# Designing a minibinder against a Chitinophaga DUF3598 protein

The target is a DUF3598 domain-containing protein from Chitinophaga, and the sequence shown may be just one domain of it.

Target sequence: MSDLYSGKWEGQYTLGDGYPKEMIGDTTSFDITMEVTDGALKGTCRDDKRKVPMSTPAVIEGFVRGGFINFVKTYAHAIAQDKYNTFFEMPELPSHEVIYTGYYKDEIFEGEWEFVSHTEVFPDGSIRQYLFHGTWSMKKL

Starting 65-residue minibinder: VLLRIFWNPQAPGAYIEVDPDPDDPDAFVIEVIVGGRVRETKTIDEEDYDNLPEAVQEVIDRYRR

Structure prediction before any mutation:
């Protein structure tokens, strides 16, 4: 049985700590289609392709409980850019998860997101972790 | 820059750059950039090449042709 939160949502996320100074405050639009059933959230998220040139939408999974929302957003994989500035997808490299948290108030979800990055490109298997943070909001279409 | 790899499309402030080593035509340099700063640098020789992801190997192979 679908929840009242099920459906299509339009929103944006804003870049914060961890980014270069000139990028902080930049926003990217997104669309979410989600089903919420007994609090369990599943769906997809598509970012503005001019900002995030992915052919496949990201997957979202999480929950909504008492107006609190928590979900993980996972892109299909990494993307790359060649010396001619042409983007292409790298299906061999998984993307890292982005964690969204927030609350529903006055017909809007809003909150914070965070992303912990790793790199496993180095042949010795070394892993480095870097933290990125920002804000987000969305409203139902 | 032969290749720039973004681990997470939402986080373009973190990426890896792959370039030929200017001092060794048979080697490549990998740099990890986060927040506009180089955080790590590593030179990749032929032995290291075999342990790179296939997508990175393909870019290197295309350059060598």
């Amino acid at each position: 049985m679908s929840d009242l939160y099920s459906g299509k949502w339009e929103g944006q996320y804003t870049l914060g700590d961890g980014y270069p100074k000139e990028m902080i405050g930049d926003t990217t639009s997104f669309d979410i289609t989600m089903e919420v059933t007994d609090g369990a959230l599943k769906g997809t998220c598509r970012d503005d392709k001019r900002k995030v040139p992915m052919s496949t939408p990201a997957v979202i999974e999480g929950f909504v409980r008492g107006g609190f929302i928590n979900f993980v957003k996972t892109y299909a994989h990494a993307i790359a850019q060649d010396k001619y500035n042409t983007f292409f997808e790298m299906p061999e490299l998984p993307s890292h998860e982005v964690i969204y948290t927030g609350y529903y108030k006055d017909e809007i979800f809003e909150g914070e997101w965070e992303f912990v990055s790793h790199t496993e490109v180095f042949p010795d298997g070394s892993i480095r972790q870097y933290l990125f943070h920002g804000t987000w909001s969305m409203k139902k279409l | 820059v032969l290749l720039r790899i973004f681990w997470n499309p939402q986080a373009p402030g973190a990426y890896i750059e792959v370039d030929p080593d200017p001092d060794d035509p048979d080697a490549f340099v990998i740099e990890v950039i986060v927040g506009g700063r180089v955080r790590e640098t590593k030179t990749i020789d032929e032995e290291d090449y075999d342990n790179l992801p296939e997508a990175v190997q393909e870019v290197i192979d295309r350059y060598r042709r």

The site consists mainly of strands and loops, mixing aromatic side chains such as target Y75, Y100 and F115 with aliphatic and polar ones. Every structure and outcome here comes from computation, with no experimental measurement behind it. Each variant is built on, and compared with, the best design so far, called the incumbent.

## 1. L2T+P9L

How does the starting design respond to L2T+P9L? The calculation disfavors the pair and finds no reliable binding arrangement. Binder L2, in the first strand, only grazes the target, whereas loop residue P9 rests against target V52, M54, Y75 and I79. Leucine keeps that position hydrophobic but lacks proline's backbone restraint. This may matter, although the two mutations cannot be separated.

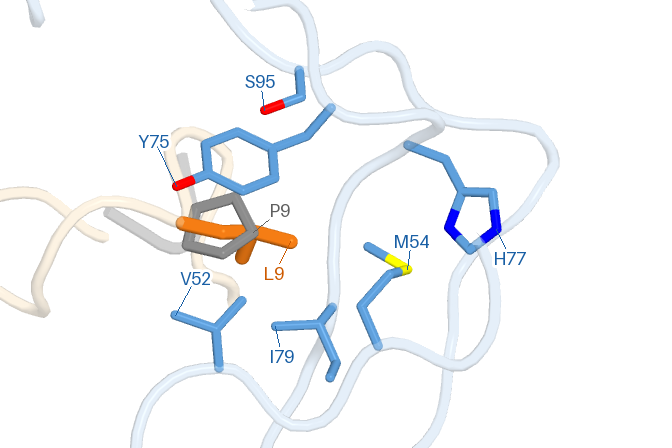
P9L near target V52, M54, Y75 and I79, with the old side chain gray, the new one orange and target residues blue. Here and below, any dashes link polar atoms that lie close in one sampled model; the text follows the consensus of the predictions, so the two can differ.

## 2. N8E+D48T+E54A

What comes of N8E+D48T+E54A? This variant is favored by the calculation and becomes the incumbent. In the binder loop, N8 lay against target Y75 and F115 and hydrogen-bonded to the H96 backbone. The longer E8 packs against target H96, F115 and S117, hydrogen-bonding to H96 and S117.

In the binder's second helix, E54A removes a negative charge near target E92, and the alanine backbone bonds to that residue. Binder position 48 has no lasting contact either way. Better polar pairing and less repulsion are both plausible contributors.

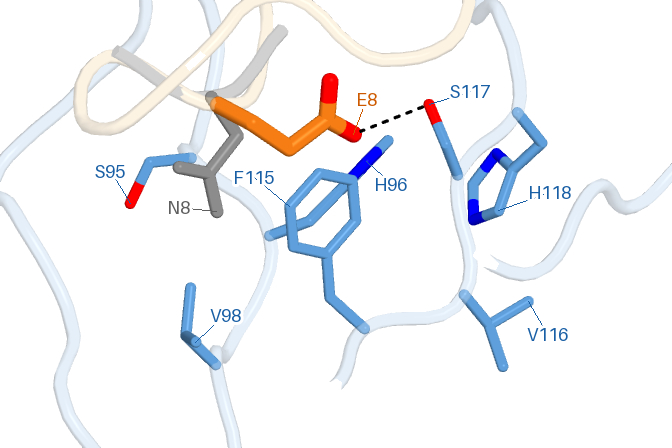
N8E beside target H96, F115 and S117.

## 3. A55S

What does a hydroxyl do in the second helix, with A55S? The change is disfavored. Binder A55 packs against target M90, while serine instead hydrogen-bonds to target E92. Binder W7 also loses contact with target L93 and T119. The new bonds apparently fail to repay the lost packing, perhaps because water already satisfies such polar groups well.

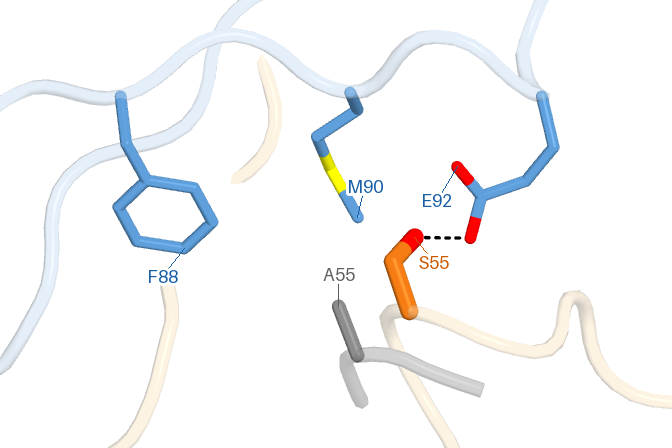
A55S with target F88, M90 and E92.

## 4. G35T

How does a loop glycine take to a side chain, in G35T? The calculation prefers the incumbent. Binder G35 only brushes target G18 and P20, and threonine gains packing against target F132. However, binder W7 loses target L93 and T119, and binder A11 loses target Y19. A branched residue may restrict a turn that glycine makes easily, shifting contacts elsewhere.

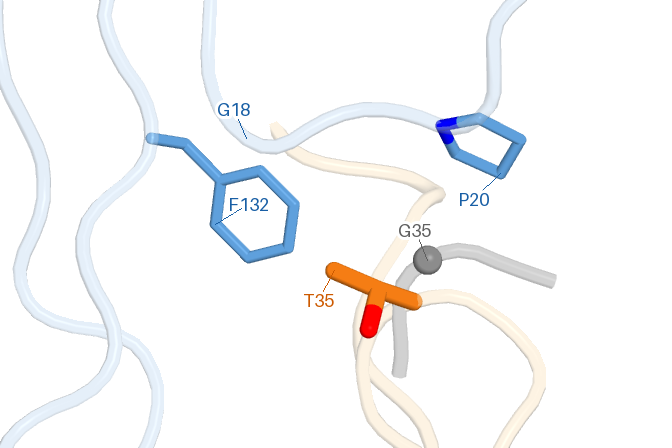
G35T near target G18, P20 and F132.

## 5. P9M+Q10M+P53R

What follows from P9M+Q10M+P53R? The combination is strongly disfavored, with no dependable model of the complex. Binder Q10 had hydrogen-bonded to target K73 and Y100 while lying against Y13 and V98, and methionine cannot reproduce its amide's bonds. Binder P9 had packed on target M54, Y75 and I79, and P53, in the second helix, on M90, E92 and L93. With three contact positions altered, no single culprit can be named.

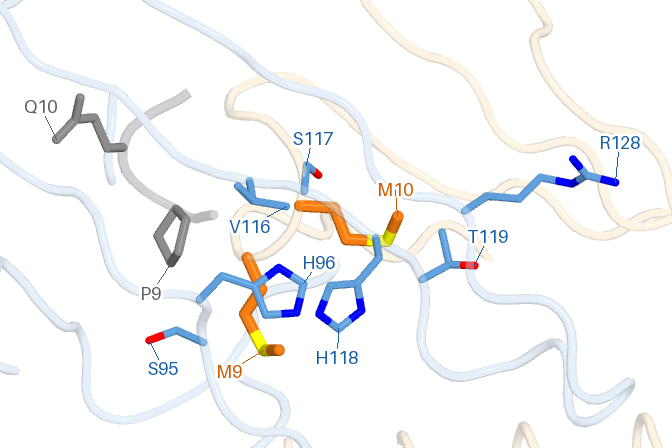
Q10M and P9M, with the variant laid onto the earlier design's pose, near target S95, H96, S117 and H118.

## 6. V1P+R39V

How do two peripheral mutations, V1P+R39V, fare? The calculation favors them, and both carry forward. The binder's first residue stays at the fringe, near target K83, and V39 in the fourth strand gives up arginine's faint contact with target Y130. The binder shifts: its L3 gains target D82, I5 gains M90 and V34 gains F132, while W7 loses packing. Any benefit seems indirect, since neither new side chain makes a firm contact.

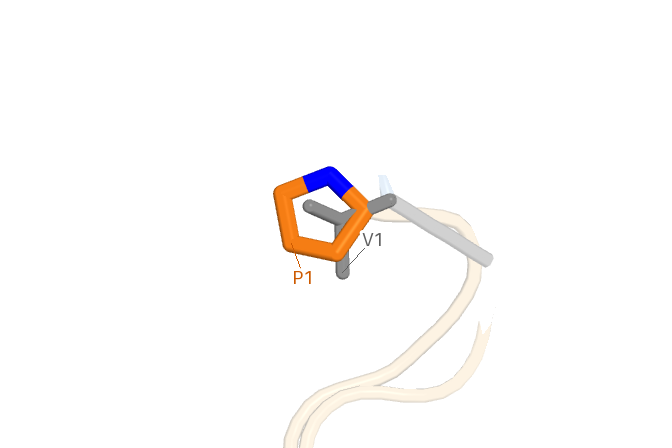
V1P, with no target residue close enough to be drawn.

## 7. L3M+A14D+R64G

What is the effect of L3M+A14D+R64G? It is disfavored by a wide margin. Binder L3 lay against target A80, D82 and F88, and methionine keeps only F88. At the end of the second helix, R64 packed on target P94 and hydrogen-bonded with S95 and H96, all of which glycine loses. In the loop, binder D14 gains a bond to target S117, but the losses near both ends of the chain probably outweigh it.

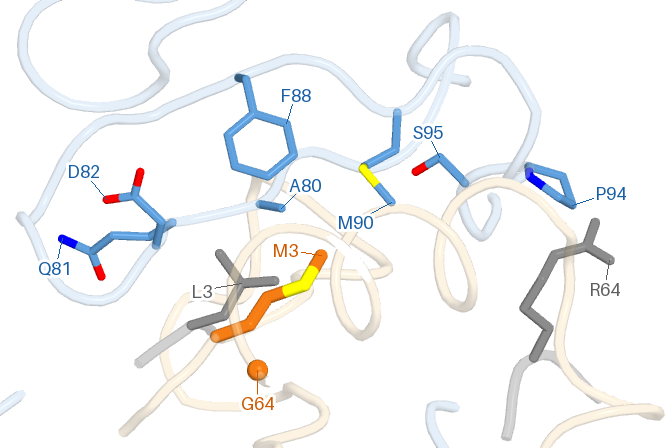
L3M and R64G with target A80, D82, F88, P94 and S95.

## 8. P9M+A11G+R37E

Where does P9M+A11G+R37E lead? To a new incumbent, favored by the calculation. Binder M9 keeps proline's contacts with target Y75 and I79, extends to V52 and A78, and makes a backbone hydrogen bond with H96. A long, flexible side chain plausibly suits this hydrophobic patch.

Binder G11 gives up alanine's packing on target L15 and Y19 but retains the backbone bond to Y19, and neighboring Q10 gains bonds with target Y19, Y75 and H96. Binder E37, in the fourth strand, makes no lasting contact. The loop appears to seat better, though the credit belongs to the set.

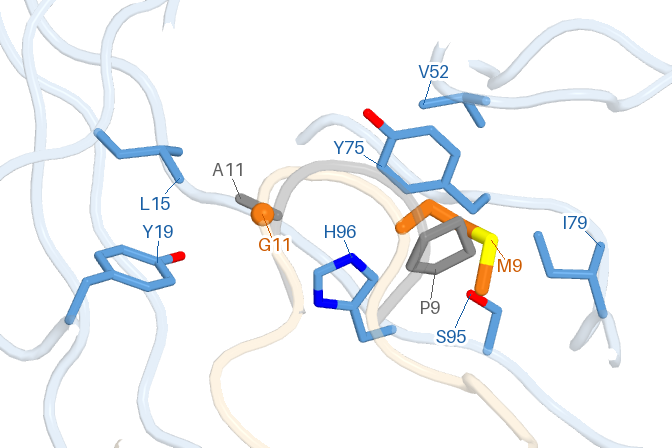
P9M and A11G among target L15, Y19, V52, Y75, I79 and H96.

## 9. V32E

What happens when V32E puts a charge in the third strand? The calculation strongly disfavors it. Binder V32 has no stable target contact, and glutamate gains a hydrogen bond to target H118. Yet binder V56, Q57 and I60 all lose target L93, with only P53 picking it up. Valine may support the binder's own fold, holding the second helix in position.

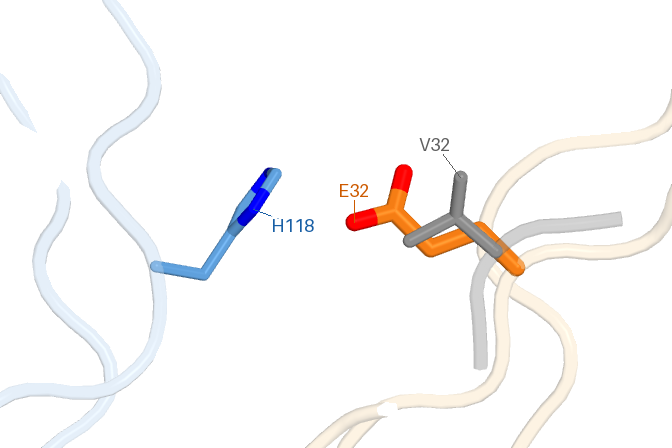
V32E beside target H118.

## 10. T48D

Does it matter if T48D restores the original aspartate in the first helix? It does: the reversal is favored and joins the incumbent. Neither residue keeps a contact with the target, so local contacts do not explain the result. Farther away, binder Y63 gains hydrogen bonds to target S117 and H118, and binder R64 pairs backbone to backbone with target T119. D48T may therefore have been a passenger in variant 2.

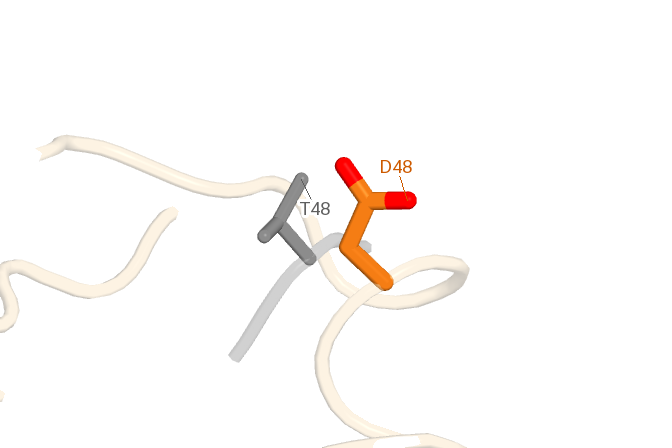
T48D, with no target residue near enough to be drawn.

## 11. E8N

And what of another reversal, E8N? This one is heavily disfavored. Asparagine still packs on target F115 and bonds to S117, but loses glutamate's packing against H96. Binder W7 also loses its backbone pairing with target H96, and binder P53 and V56 lose target M90 and L93. This single change shows that position 8 matters in the model, possibly through glutamate's reach or charge.

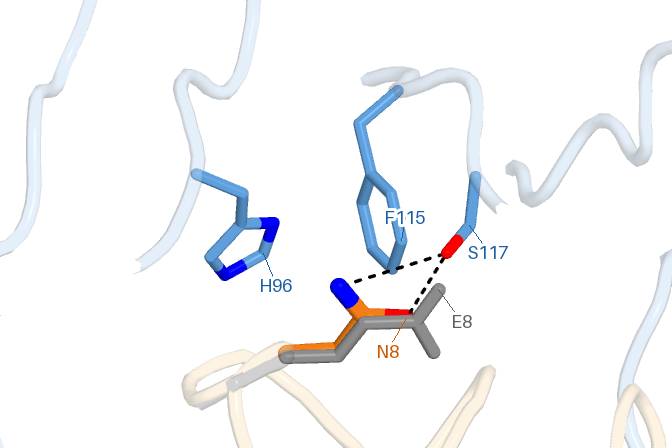
E8N with target H96, F115 and S117.

## 12. L2R+R64H

How does L2R+R64H compare? The calculation disfavors it, leaving the incumbent in place. Binder R2 gains a backbone pairing with target K83, where leucine made only glancing contact. But H64 loses arginine's backbone pairing with target T119 and merely skims S117, while binder Y63 loses its bonds to target S117 and H118. Loosening the helix end is the likelier cost.

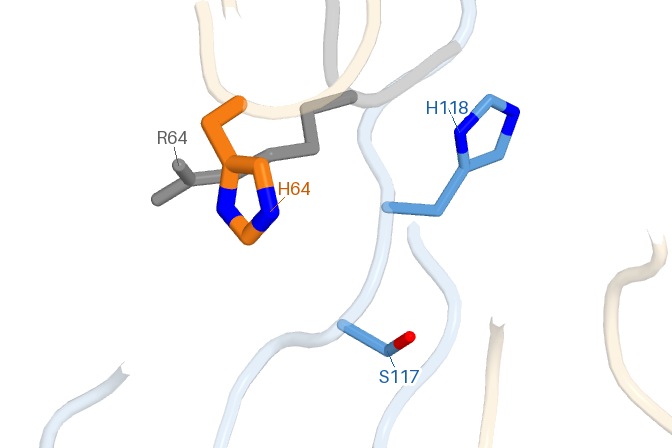
R64H near target S117 and H118.

## 13. I5L+M9P+Q57K

What does I5L+M9P+Q57K bring? A variant that is sharply disfavored and cannot be placed on the target with confidence. Binder I5 had packed on target A80 and M90, Q57 on L93, and M9 across the patch around Y75. Proline shortens the reach at position 9 and removes a backbone NH. Earlier incumbents bound in the model with P9, however, so the other mutations or the altered loop probably contribute.

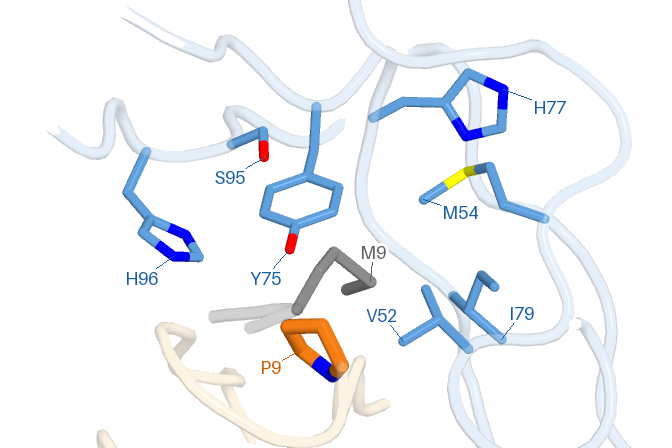
M9P near target V52, M54, Y75, I79 and H96.

## 14. M9S+V56T

What results from two polar replacements, M9S+V56T? The calculation comes down heavily against them, and the binder shifts. Of methionine's partners, binder S9 retains only target Y75, and binder Q10 loses its bonds to target Y75 and H96. Binder T56 is about valine's size but leaves target L93 and scarcely reaches M90. Both changes reduce hydrophobic contact, a reasonable explanation for the drop.

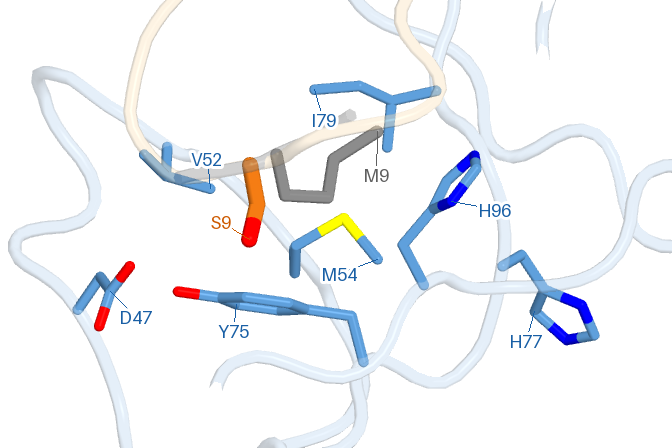
M9S with target V52, M54, Y75 and I79.

## 15. R4Q+I5V

How does the first strand respond to R4Q+I5V? The pair is strongly disfavored, and no trustworthy complex emerges. Binder R4 had paired with target Q81 through the backbone, which glutamine could in principle also do. Valine is one carbon shorter than I5 and may fit target A80 and M90 less well. The former contacts alone do not account for so large an effect.

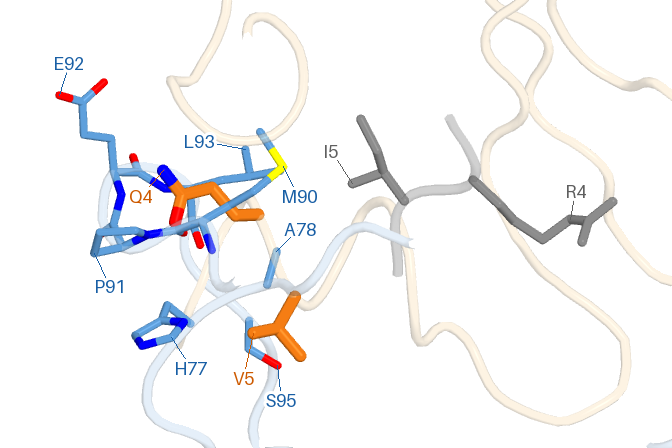
I5V and R4Q, with the variant laid onto the earlier design's pose, near target A78, M90, E92 and L93.

## 16. P1D+R4Y+M9L

What is the verdict on P1D+R4Y+M9L? It is disfavored by a large margin, with the binder's placement unresolved. Binder P1 was marginal near target K83, but R4 paired with target Q81 and M9 covered the patch from V52 to I79. Branched leucine may fit there less well than methionine, although both leucine variants carry other mutations.

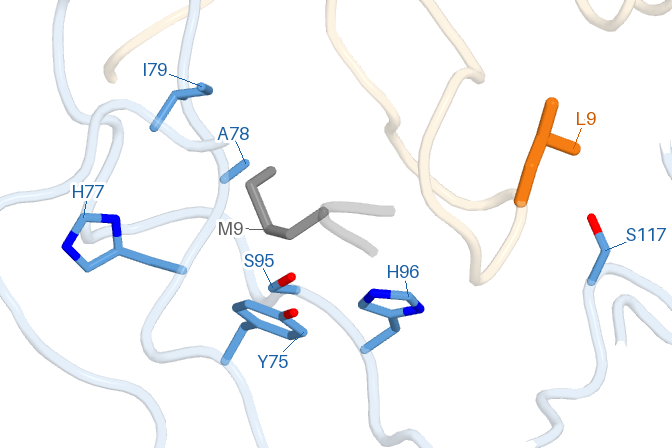
M9L, with the variant laid onto the earlier design's pose, near target Y75, A78, I79 and H96.

## What the predictions favor

The best design is variant 10, which carries V1P+N8E+P9M+A11G+R37E+R39V+E54A. The calculation favors it greatly over the start and models its interface with confidence.

Final sequence: PLLRIFWEMQGPGAYIEVDPDPDDPDAFVIEVIVGGEVVETKTIDEEDYDNLPAAVQEVIDRYRR

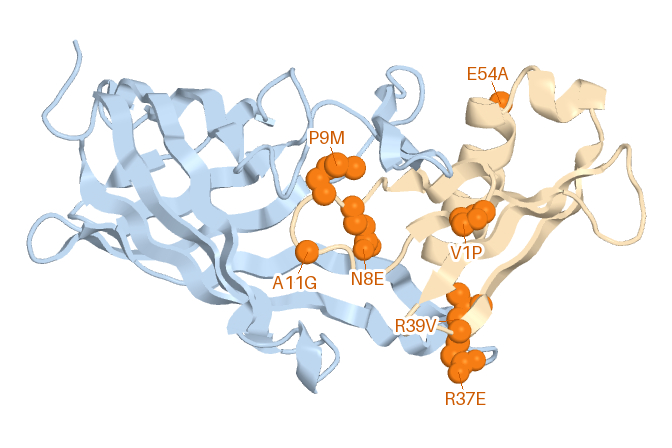
The final complex, with the target pale blue, the binder pale orange and side chains that differ from the start as orange spheres.

The predictions favor a binder whose first strand pairs with the target backbone, R4 with target Q81 and F6 with target I79, while I5 packs against target A80 and M90. In the following loop, they favor glutamate at position 8 against target H96, F115 and S117, and a long hydrophobic residue at 9 for target V52, M54, Y75, A78 and I79. Binder Q10 supplies an amide for target K73, Y75 and Y100, and G11 a backbone bond to target Y19. Of these loop choices, only E8 is tested alone.

The binder's second helix brings largely nonpolar contact from P53, V56, Q57 and I60 to target M90 and L93, then hydrogen bonds from Y63 and R64 to target S117, H118 and T119. Binder V32 and D48 are preferred despite making no steady contact.

The calculations argue against polar replacements at binder positions 9, 32, 55 and 56, threonine at 35, and disturbing positions 4, 5, 10 or 64, though several of these warnings rest on combined mutations. A new hydrogen bond is a poor trade in these models when established packing is lost with it.